The binder covers a patch of mixed character: greasy ground formed by leucines, prolines, an isoleucine and a phenylalanine, with arginines, lysines and a few acidic residues around it. The patch belongs to the phosphohistidine phosphatase SixA from a Clostridiaceae bacterium, an enzyme that removes phosphate from histidine. Every structure and every binding outcome here is computed by a structure prediction model that scores the interface; nothing has been measured.

The target sequence is MQLILFRHGIAEDLKPDTTDDERHLTVRGIHRLRDELPGLRRLLDRAAPLAVWSSPLCRALETAQILADEIGPVEVRTVRAILDGDLDELLRLAACLDPNTQLIVVGHEPTLGIWSQAMTGVALPFKKASAAAIEWTDSQAPRGQLVWFCQPRTLRCLK
The starting binder, a 63-residue minibinder, is MSKEERTAYYRRILRRYNREYQEALDAGDDKRASRILRKIIAVTRKMKREGLKPNFVSMLYRG

Here is the predicted structure of the unmutated complex.
Amino acid sequence: MQLILFRHGIAEDLKPDTTDDERHLTVRGIHRLRDELPGLRRLLDRAAPLAVWSSPLCRALETAQILADEIGPVEVRTVRAILDGDLDELLRLAACLDPNTQLIVVGHEPTLGIWSQAMTGVALPFKKASAAAIEWTDSQAPRGQLVWFCQPRTLRCLK
Amino acid sequence: MSKEERTAYYRRILRRYNREYQEALDAGDDKRASRILRKIIAVTRKMKREGLKPNFVSMLYRG
């Protein structure tokens, strides 16, 4: 299984009269994210099954839906373990998928950096819309091999 | 310190570190971002050894 950790796109700043859950992607964030998607598609195996899971927060769901529309068709699933930072629960759920699945996980920092360290031994600092692919072959252990890590600029250049 | 007091202490440190981490990432200061991320990981490992939980939801300020 390939696990693709993806940090949500550029979102609105938190304002005094809004909650964190109400922070949406900015217009600039949407445009930059869409500019990355051709590059991300080149790193995917078109013959393998695709799944897209997201944190329930608006900025993550919006990112996940844009990914799903461009790369799919695929339905976005919300998974609370992504919001809670629960890697063990995430991997338990992922182990139920087809072992050839490419699973895109749309989440947040510092959680993704912590997970990259836990799975690969490398603490990856995710900018908004950064992505990393981890090959996870042992469903009984949270250990994987880092395949690639791409910043947004890199994904835009891979077109 | 009680378990609850230690948890609150560590979570306060993690929120501060996460704010600094997000600022470093936004500024493109990759060296500083990597240093802070390693501090966050060290605190979360220490909390785990003490049977404490970091509460990642409270750390999501600015994403």

The binder's first helix brings Tyr21, Gln22 and Leu25 to the target's Glu109, Pro110, Pro125 and Phe126. Its second helix sets Leu37, Ile40 and Ile41 along Pro110, Gly113, Ile114, Gln117, Ala123 and Pro125. The third helix and the tail after it lie near the target's Leu83, His108, Arg59 and Leu14. Each step below makes one or two substitutions in the parent sequence, meaning the best design so far, and a variant becomes the new parent only if it is predicted to bind better.

Which better describes the L37P, R62Y variant: a stronger binder than the parent sequence, or a weaker one? A much weaker one, by prediction. In the parent, Leu37 sits in the second helix against the target's Gly113, Ala123 and Pro125, while Arg62, in the tail, only skirts Arg7, Asp20, Arg23 and Lys128. The model finds no placement of the variant that it trusts, so there are no new contacts to read. Proline tends to break helices, which may be the cause, but the two substitutions are not separated. The parent stays.

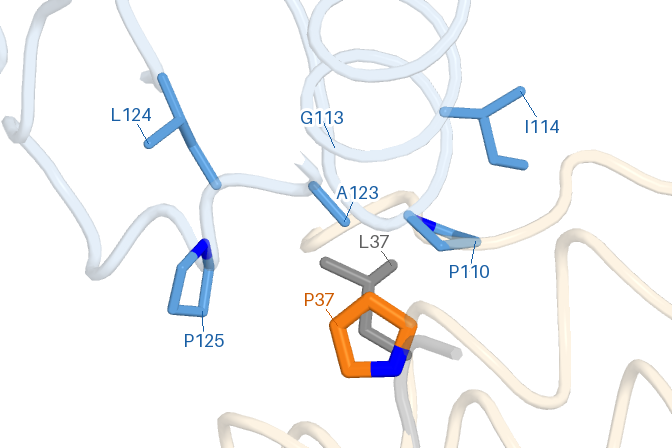
L37P with the variant laid onto the earlier design's pose, near the target's Pro110, Gly113, Ile114, Ala123, Leu124 and Pro125; old side chain gray, new one orange, target residues blue. Here and below, any dashes link polar atoms that lie close in one sampled model; a bond that most other predictions lack is treated as absent in the text.

A colleague asks us to check this one: is the V57M version a better binder than the parent sequence? Yes, it is predicted to be far better, and it becomes the new parent. Residue 57 is in the third helix, and both the old valine and the new methionine rest on the target's Leu83. Methionine is longer and still hydrophobic, so it probably covers more of that leucine, though the contacts alone do not account for so large a gain.

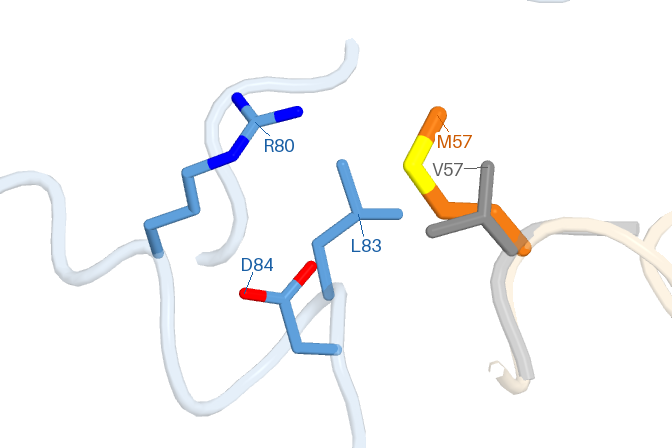
V57M beside the target's Arg80, Leu83 and Asp84.

Does combining A33I with M57K improve binding to the target? No, the prediction is much worse, and the parent is kept. Ile33, in the second helix, now presses against the target's Pro125, which Ala33 only approached. Lys57 forms a salt bridge with the target's Asp21 and still touches Leu83. Meanwhile the first helix loses ground: Tyr21 leaves Pro125, Leu25 leaves Phe126, and Gln22 drops its hydrogen bond to the backbone of Glu109. The extra bulk at 33 may have disturbed that helix, but either substitution could be responsible.

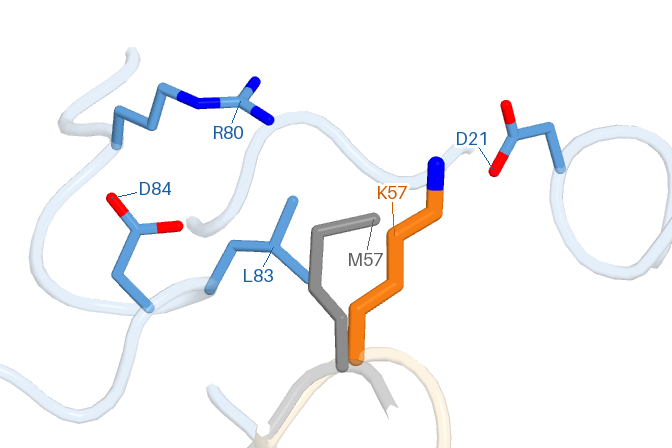
M57K beside the target's Asp21, Arg80, Leu83 and Asp84.

Should we expect L60V to leave binding to the target intact, or change it? Leave it intact, as far as the model can tell: the two rank about the same, and the parent is not replaced. Leu60, in the third helix, lies against the target's His108. Val60 does too, and its backbone adds a hydrogen bond to Arg59. Valine is smaller but still hydrophobic, which probably explains why little changes.

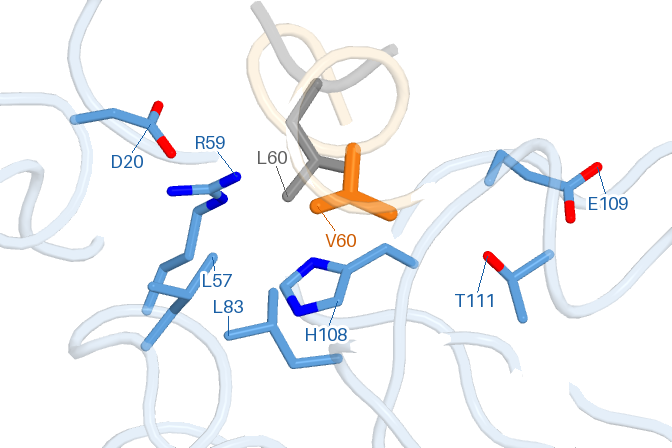
L60V among the target's Asp20, Leu57, Arg59, Leu83, His108, Glu109 and Thr111.

Does the Y21M variant bind the target more tightly or more loosely than the parent sequence does? Much more loosely, according to the prediction, so the parent stays. Tyr21, in the first helix, hydrogen-bonds to the target's Glu109 and lies against Glu109, Pro110 and Pro125. With methionine the model no longer settles on a pose it trusts. Methionine has neither the hydroxyl nor the aromatic ring of tyrosine, and that loss is the likely reason.

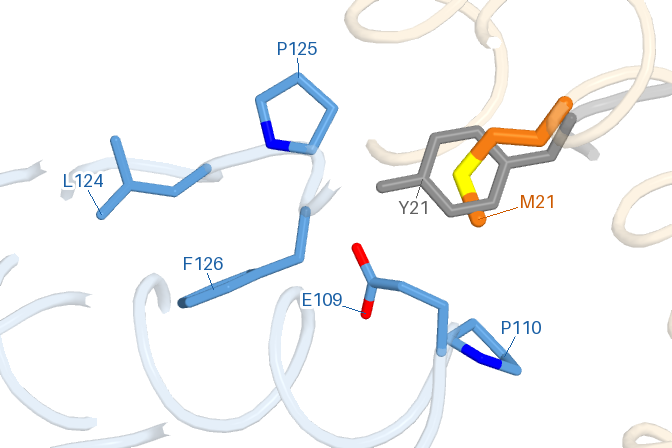
Y21M near the target's Glu109, Pro110, Leu124, Pro125 and Phe126.

If G28Q and F56K went into the binder together, would the complex be more or less stable? Less stable, the model predicts, and the parent is retained. Gln28, in a loop, gains a hydrogen bond to the target's Lys127, which Gly28 only neared. Phe56, in the third helix, had lain on Ile114; Lys56 holds nothing steadily. Arg62 picks up salt bridges to Asp20 and Asp21, but Asn18 leaves Pro110, Leu37 leaves Leu124 and Met57 leaves Leu83. Swapping a large hydrophobic side chain for a charged one probably costs more than the polar gains return, although the pair was tested only together.

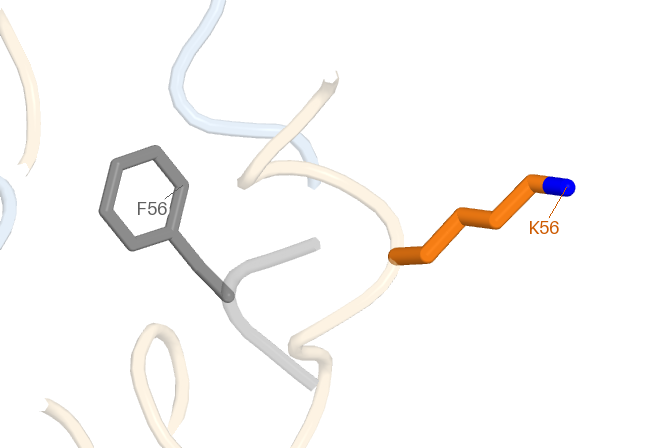
F56K with the old binder laid onto the new pose; no target residue lies close enough to be drawn.

Is the N18M variant a stronger binder than the parent sequence, or a weaker one? A weaker one, by prediction, so the parent does not change. Residue 18 is in the first helix, and asparagine and methionine alike rest on the target's Pro110. The losses are at its neighbors: Tyr21 leaves Pro110, Gln22 loses its hydrogen bond to the backbone of Glu109, and Asp30 loses its salt bridge with Lys127. The larger methionine may be crowding them.

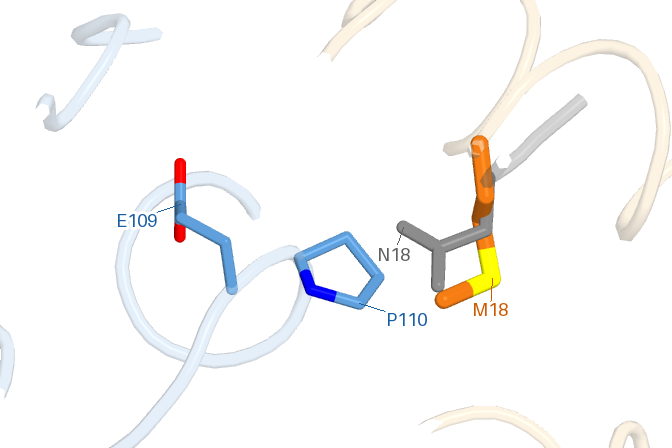
N18M beside the target's Glu109 and Pro110.

Another request for a check: is the version carrying N18W and L60Q a better binder than the parent sequence? No, it is predicted to be a far poorer one, and the parent is kept. Trp18 reaches both Glu109 and Pro110 on the target, while Gln60 has no steady contact where Leu60 had His108. Tyr21, Gln22 and Asp30 lose the same three contacts as with N18M. That fits the idea that bulk at 18 is unwelcome, but the polar residue at 60 may also contribute.

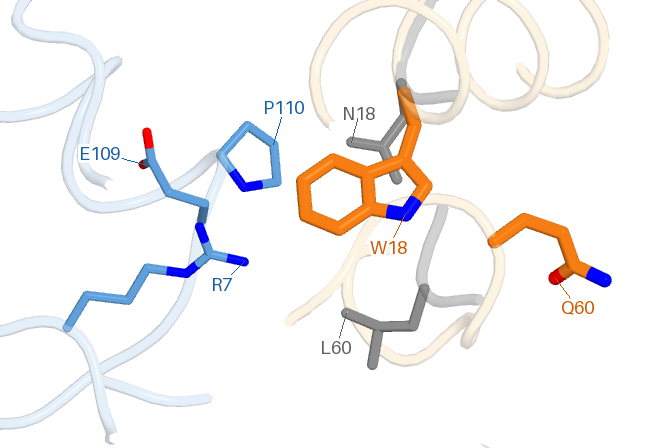
N18W and L60Q with the old binder laid onto the new pose, near the target's Arg7, Glu109 and Pro110.

Does G63I improve binding to the target? No, the model expects it to be worse, and the parent stays. Gly63, the last residue of the tail, makes no steady contact. Ile63 seems to do a great deal: its backbone hydrogen-bonds to the target's His8, Arg23 and Arg59, and it lies against His108 and Glu109. The one listed loss is Gln22's hydrogen bond to the backbone of Glu109. These contacts do not clearly explain the result.

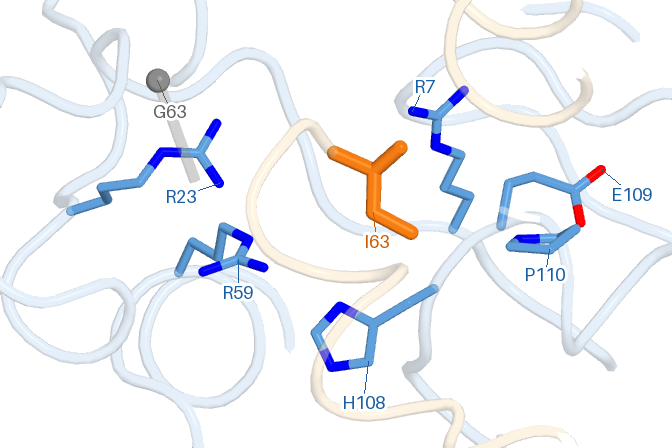
G63I with the old binder laid onto the new pose, near the target's Arg7, Arg23, Arg59, His108, Glu109 and Pro110.

Will Y61W leave binding to the target intact, or change it? Intact, or nearly so, in the model's view, and the parent is not replaced. Tyr61, in the tail, sits on the target's Leu14; Trp61 turns to Pro110 and Ile114 instead. Arg62 gains a salt bridge with Asp20, contact with Leu57 and a backbone hydrogen bond to Arg59. In exchange, Ile40 leaves Pro110 and Ile114, and Leu60 leaves His108. The gains and losses seem to cancel.

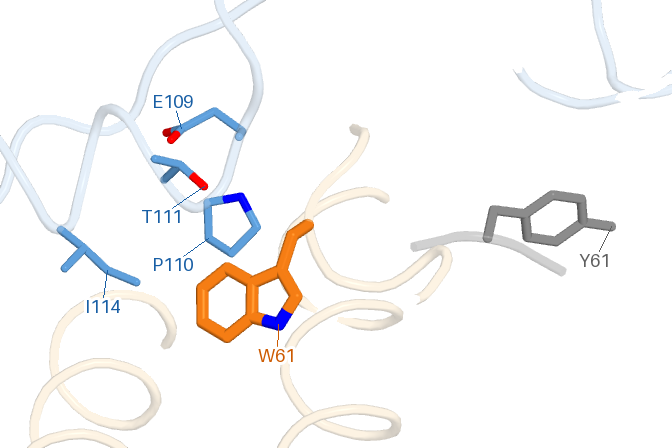
Y61W with the old binder laid onto the new pose, near the target's Glu109, Pro110, Thr111 and Ile114.

And does the Y61E variant bind more tightly or more loosely than the parent sequence? Neither; it is predicted to bind about as well, and the parent carries on. Tyr61 rests on the target's Leu14, whereas Glu61 only comes near it. Losing that contact at so little predicted cost suggests that the tyrosine's grip on Leu14 contributes little.

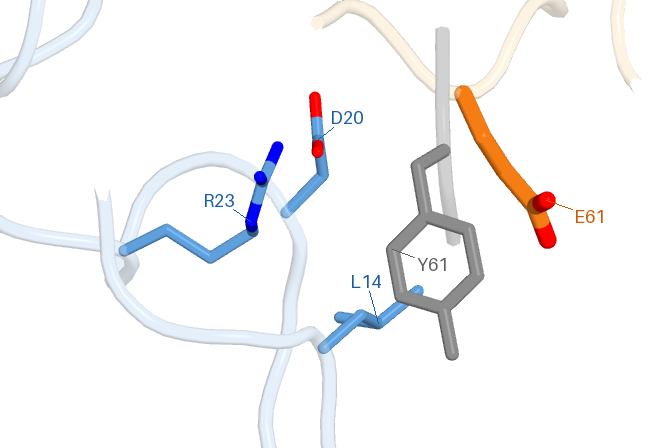
Y61E near the target's Leu14, Asp20 and Arg23.

If R62A went into the binder, would the complex with the target be more or less stable? Less stable, the prediction says, so the parent remains. Arg62, in the tail, merely brushes the target's Leu14, and Ala62 has no steady contact at all. The substitution removes a long, positively charged side chain, but such a slight contact does not explain the drop.

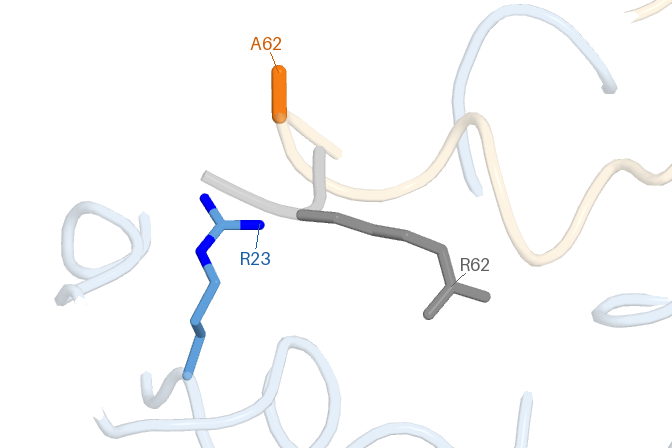
R62A with the old binder laid onto the new pose, near the target's Arg23.

Which describes the N18S, A33S variant better: a stronger binder than the parent sequence, or a weaker one? A stronger one, by prediction, and it becomes the new parent. Ser18 still rests on the target's Pro110, as Asn18 did, and Ser33 stays just within reach of Pro125, as Ala33 did. What is new is a salt bridge between the binder's Asp26 and the target's Lys128. That pairing of opposite charges may help, but the credit cannot be divided between the two substitutions.

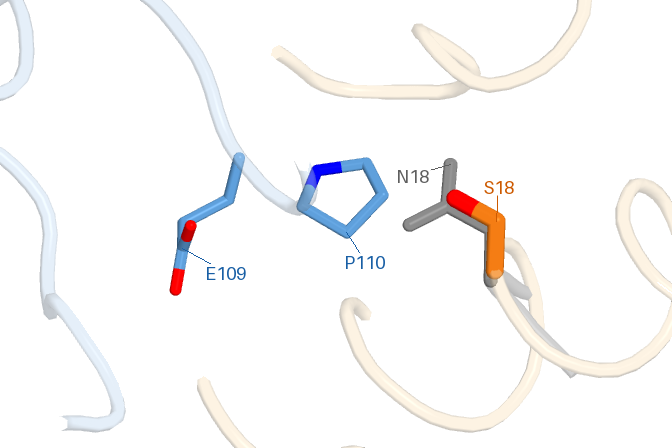
N18S beside the target's Glu109 and Pro110.

We are asked to verify Y21E as well: is it a better binder than the parent sequence? No, it is predicted to be much poorer, and the parent stays. Tyr21's hydrogen bond to the target's Glu109 is gone, along with its contacts with Pro110 and Pro125. Glu21 places a negative charge close to that of Glu109, and the likely repulsion is a reasonable explanation. Ser18's contact with Pro110, Gln22's bond to the Glu109 backbone and Asp26's salt bridge with Lys128 vanish too.

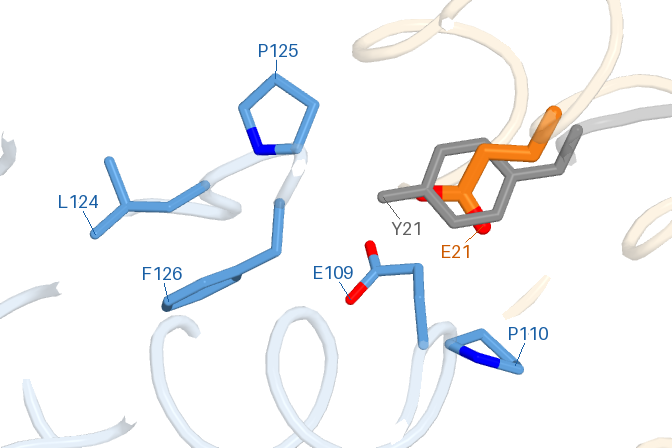
Y21E near the target's Glu109, Pro110, Leu124, Pro125 and Phe126.

Does G63Q improve binding to the target? No, the model predicts much worse binding, and the parent is kept. Gln63 gains hydrogen bonds to the target's Arg7 and to the backbone of Glu109, and its own backbone bonds to Arg23. Yet Gln22 gives up its bond to the Glu109 backbone, Ser18 leaves Pro110, and Asp26 loses Lys128. The new contacts appear to come at the expense of the first helix, though the list does not explain so large a drop.

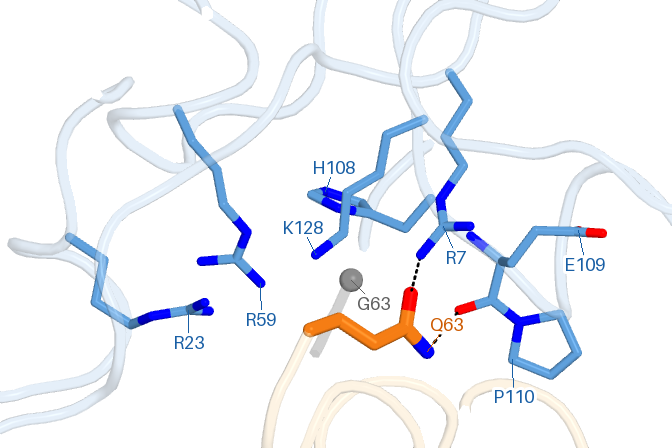
G63Q among the target's Arg7, Arg23, Arg59, His108, Glu109, Pro110 and Lys128.

Should we expect Y61K together with G63Q to leave binding intact, or change it? Change it, and much for the worse, by prediction; the parent stays. Lys61 stays only loosely near the target's Leu14, Asp20 and Arg23, much as Tyr61 was near the last two. Gln63 makes the same contacts as when it was introduced alone, and the same three contacts are lost from the first helix and the loop after it. Since G63Q by itself fares just as badly, it is probably enough to account for the result.

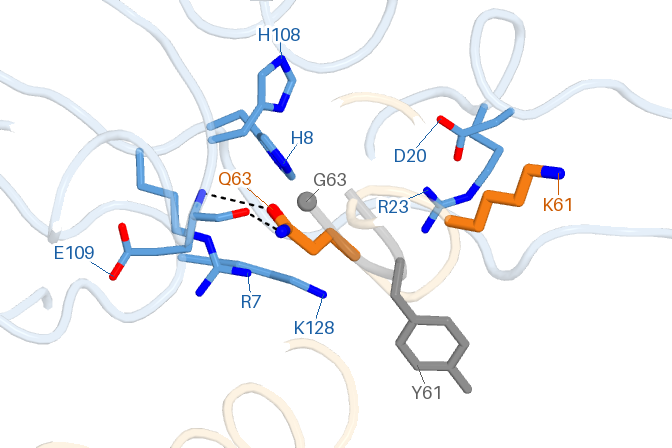
Y61K and G63Q among the target's Arg7, His8, Asp20, Arg23, His108, Glu109 and Lys128.

With S2T and G63Q combined, does the variant bind more tightly or more loosely than the parent sequence? Much more loosely, the model predicts, so the parent is retained. Residue 2, near the start of the chain, has no steady contact as serine or as threonine. This time Gln63 only hovers near the target's Arg7, Arg23, Arg59 and Lys128, yet Ser18, Gln22 and Asp26 lose the same contacts as before. Glutamine at 63 again seems the likelier culprit.

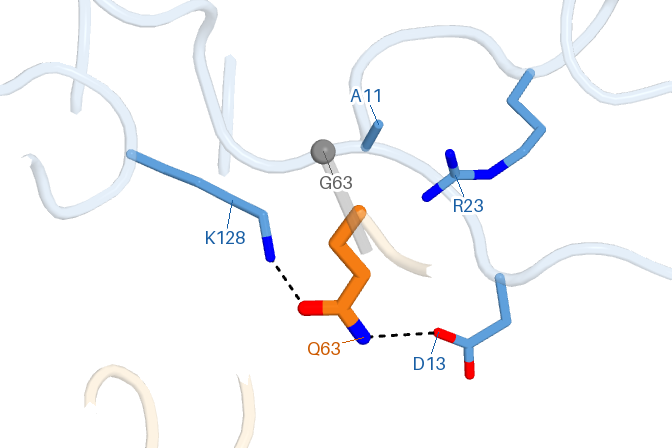
G63Q with the old binder laid onto the new pose, near the target's Ala11, Asp13, Arg23 and Lys128.

If I41W and R62I went into the binder, would the complex be more or less stable? Far less stable, by prediction, and the parent stays. Trp41, in the second helix, keeps the target's Ile114 and Gln117 and adds Ala118. Ile62 only comes near Arg23, and Lys48 gains a salt bridge with Asp88. But Tyr21 leaves Pro125, Leu25 leaves Phe126, and Gln22 loses the Glu109 backbone. The bulk of tryptophan may be forcing a shift, though the two substitutions cannot be told apart.

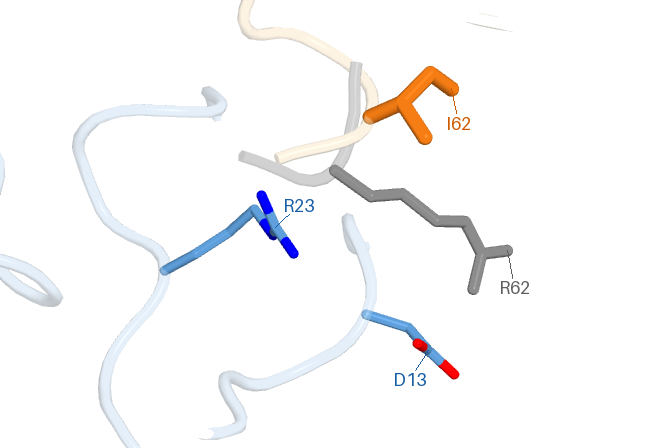
R62I near the target's Asp13 and Arg23.

Is the M59L, G63Y variant a stronger binder than the parent sequence, or a weaker one? A stronger one, the model predicts, and it replaces the parent. Leu59, in the third helix, stays on the target's Pro110 as Met59 did. The backbone of Tyr63 hydrogen-bonds to His8, Arg23 and Arg59, Leu60 gains Leu83 and a backbone bond to Arg59, and Tyr61 settles on Leu14. Ser18, Asp26 and Leu37 lose contacts with Pro110, Lys128 and Pro125, but Gln22 keeps the Glu109 backbone. The firmer hold of the tail probably outweighs those losses, with the credit shared between the two substitutions.

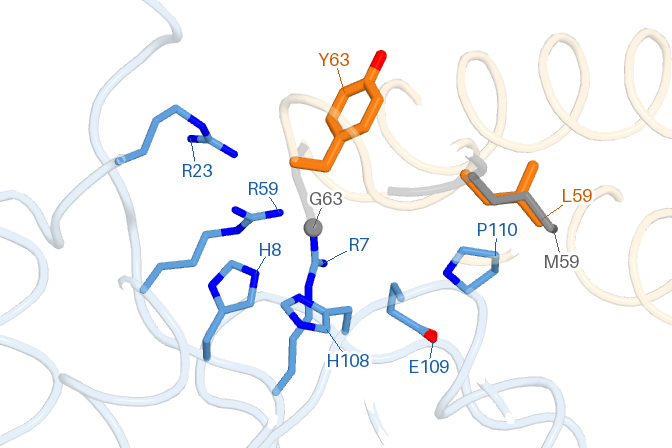
M59L and G63Y among the target's Arg7, His8, Arg23, Arg59, His108, Glu109 and Pro110.

This last variant is the best design overall, predicted to bind far better than the starting one. It carries N18S, A33S, V57M, M59L and G63Y.

The final binder sequence is MSKEERTAYYRRILRRYSREYQEALDAGDDKRSSRILRKIIAVTRKMKREGLKPNFMSLLYRY

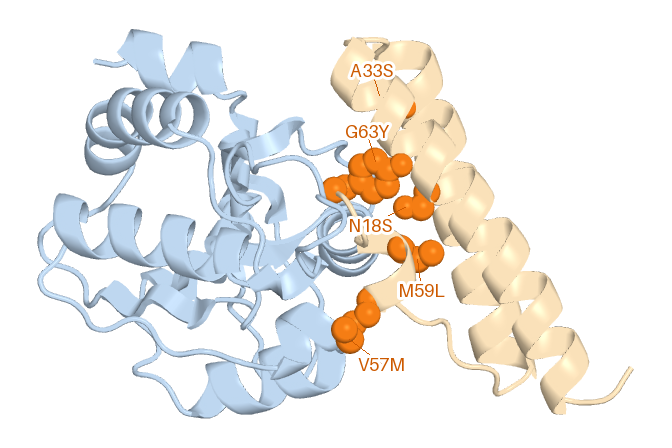
The whole final complex, target pale blue and binder pale orange, with the side chains that differ from the start shown as orange spheres.

What does this target want from a binder? The predictions favor a tyrosine at 21 most clearly, for its hydrogen bond to Glu109 and its cover over the prolines; methionine and glutamate each fail badly there on their own. Beside it, Gln22 was never altered, but its bond to the Glu109 backbone is missing from most of the weaker variants, so it looks worth protecting.

Facing Leu83, the predictions favor a long hydrophobic side chain at 57, with methionine well ahead of valine. Position 60 accepts leucine or valine; glutamine appeared only in a poor pair. Phe56, Leu37 and Ile41 supply hydrophobic contact around Ile114, and replacing them went badly, though always alongside another substitution. At 18, methionine is predicted to hurt, and serine did well in company, which hints that small is better.

In the tail, position 61 is tolerant, while Arg62 is better kept than cut to alanine. Position 63 is the hardest to read: isoleucine and glutamine are predicted to hurt, while tyrosine succeeds together with M59L, even though isoleucine and tyrosine make the same backbone bonds. The things to avoid are negative charge next to Glu109, bulk that may unsettle the first helix, and judging a substitution by its new contacts without checking what its neighbors lose.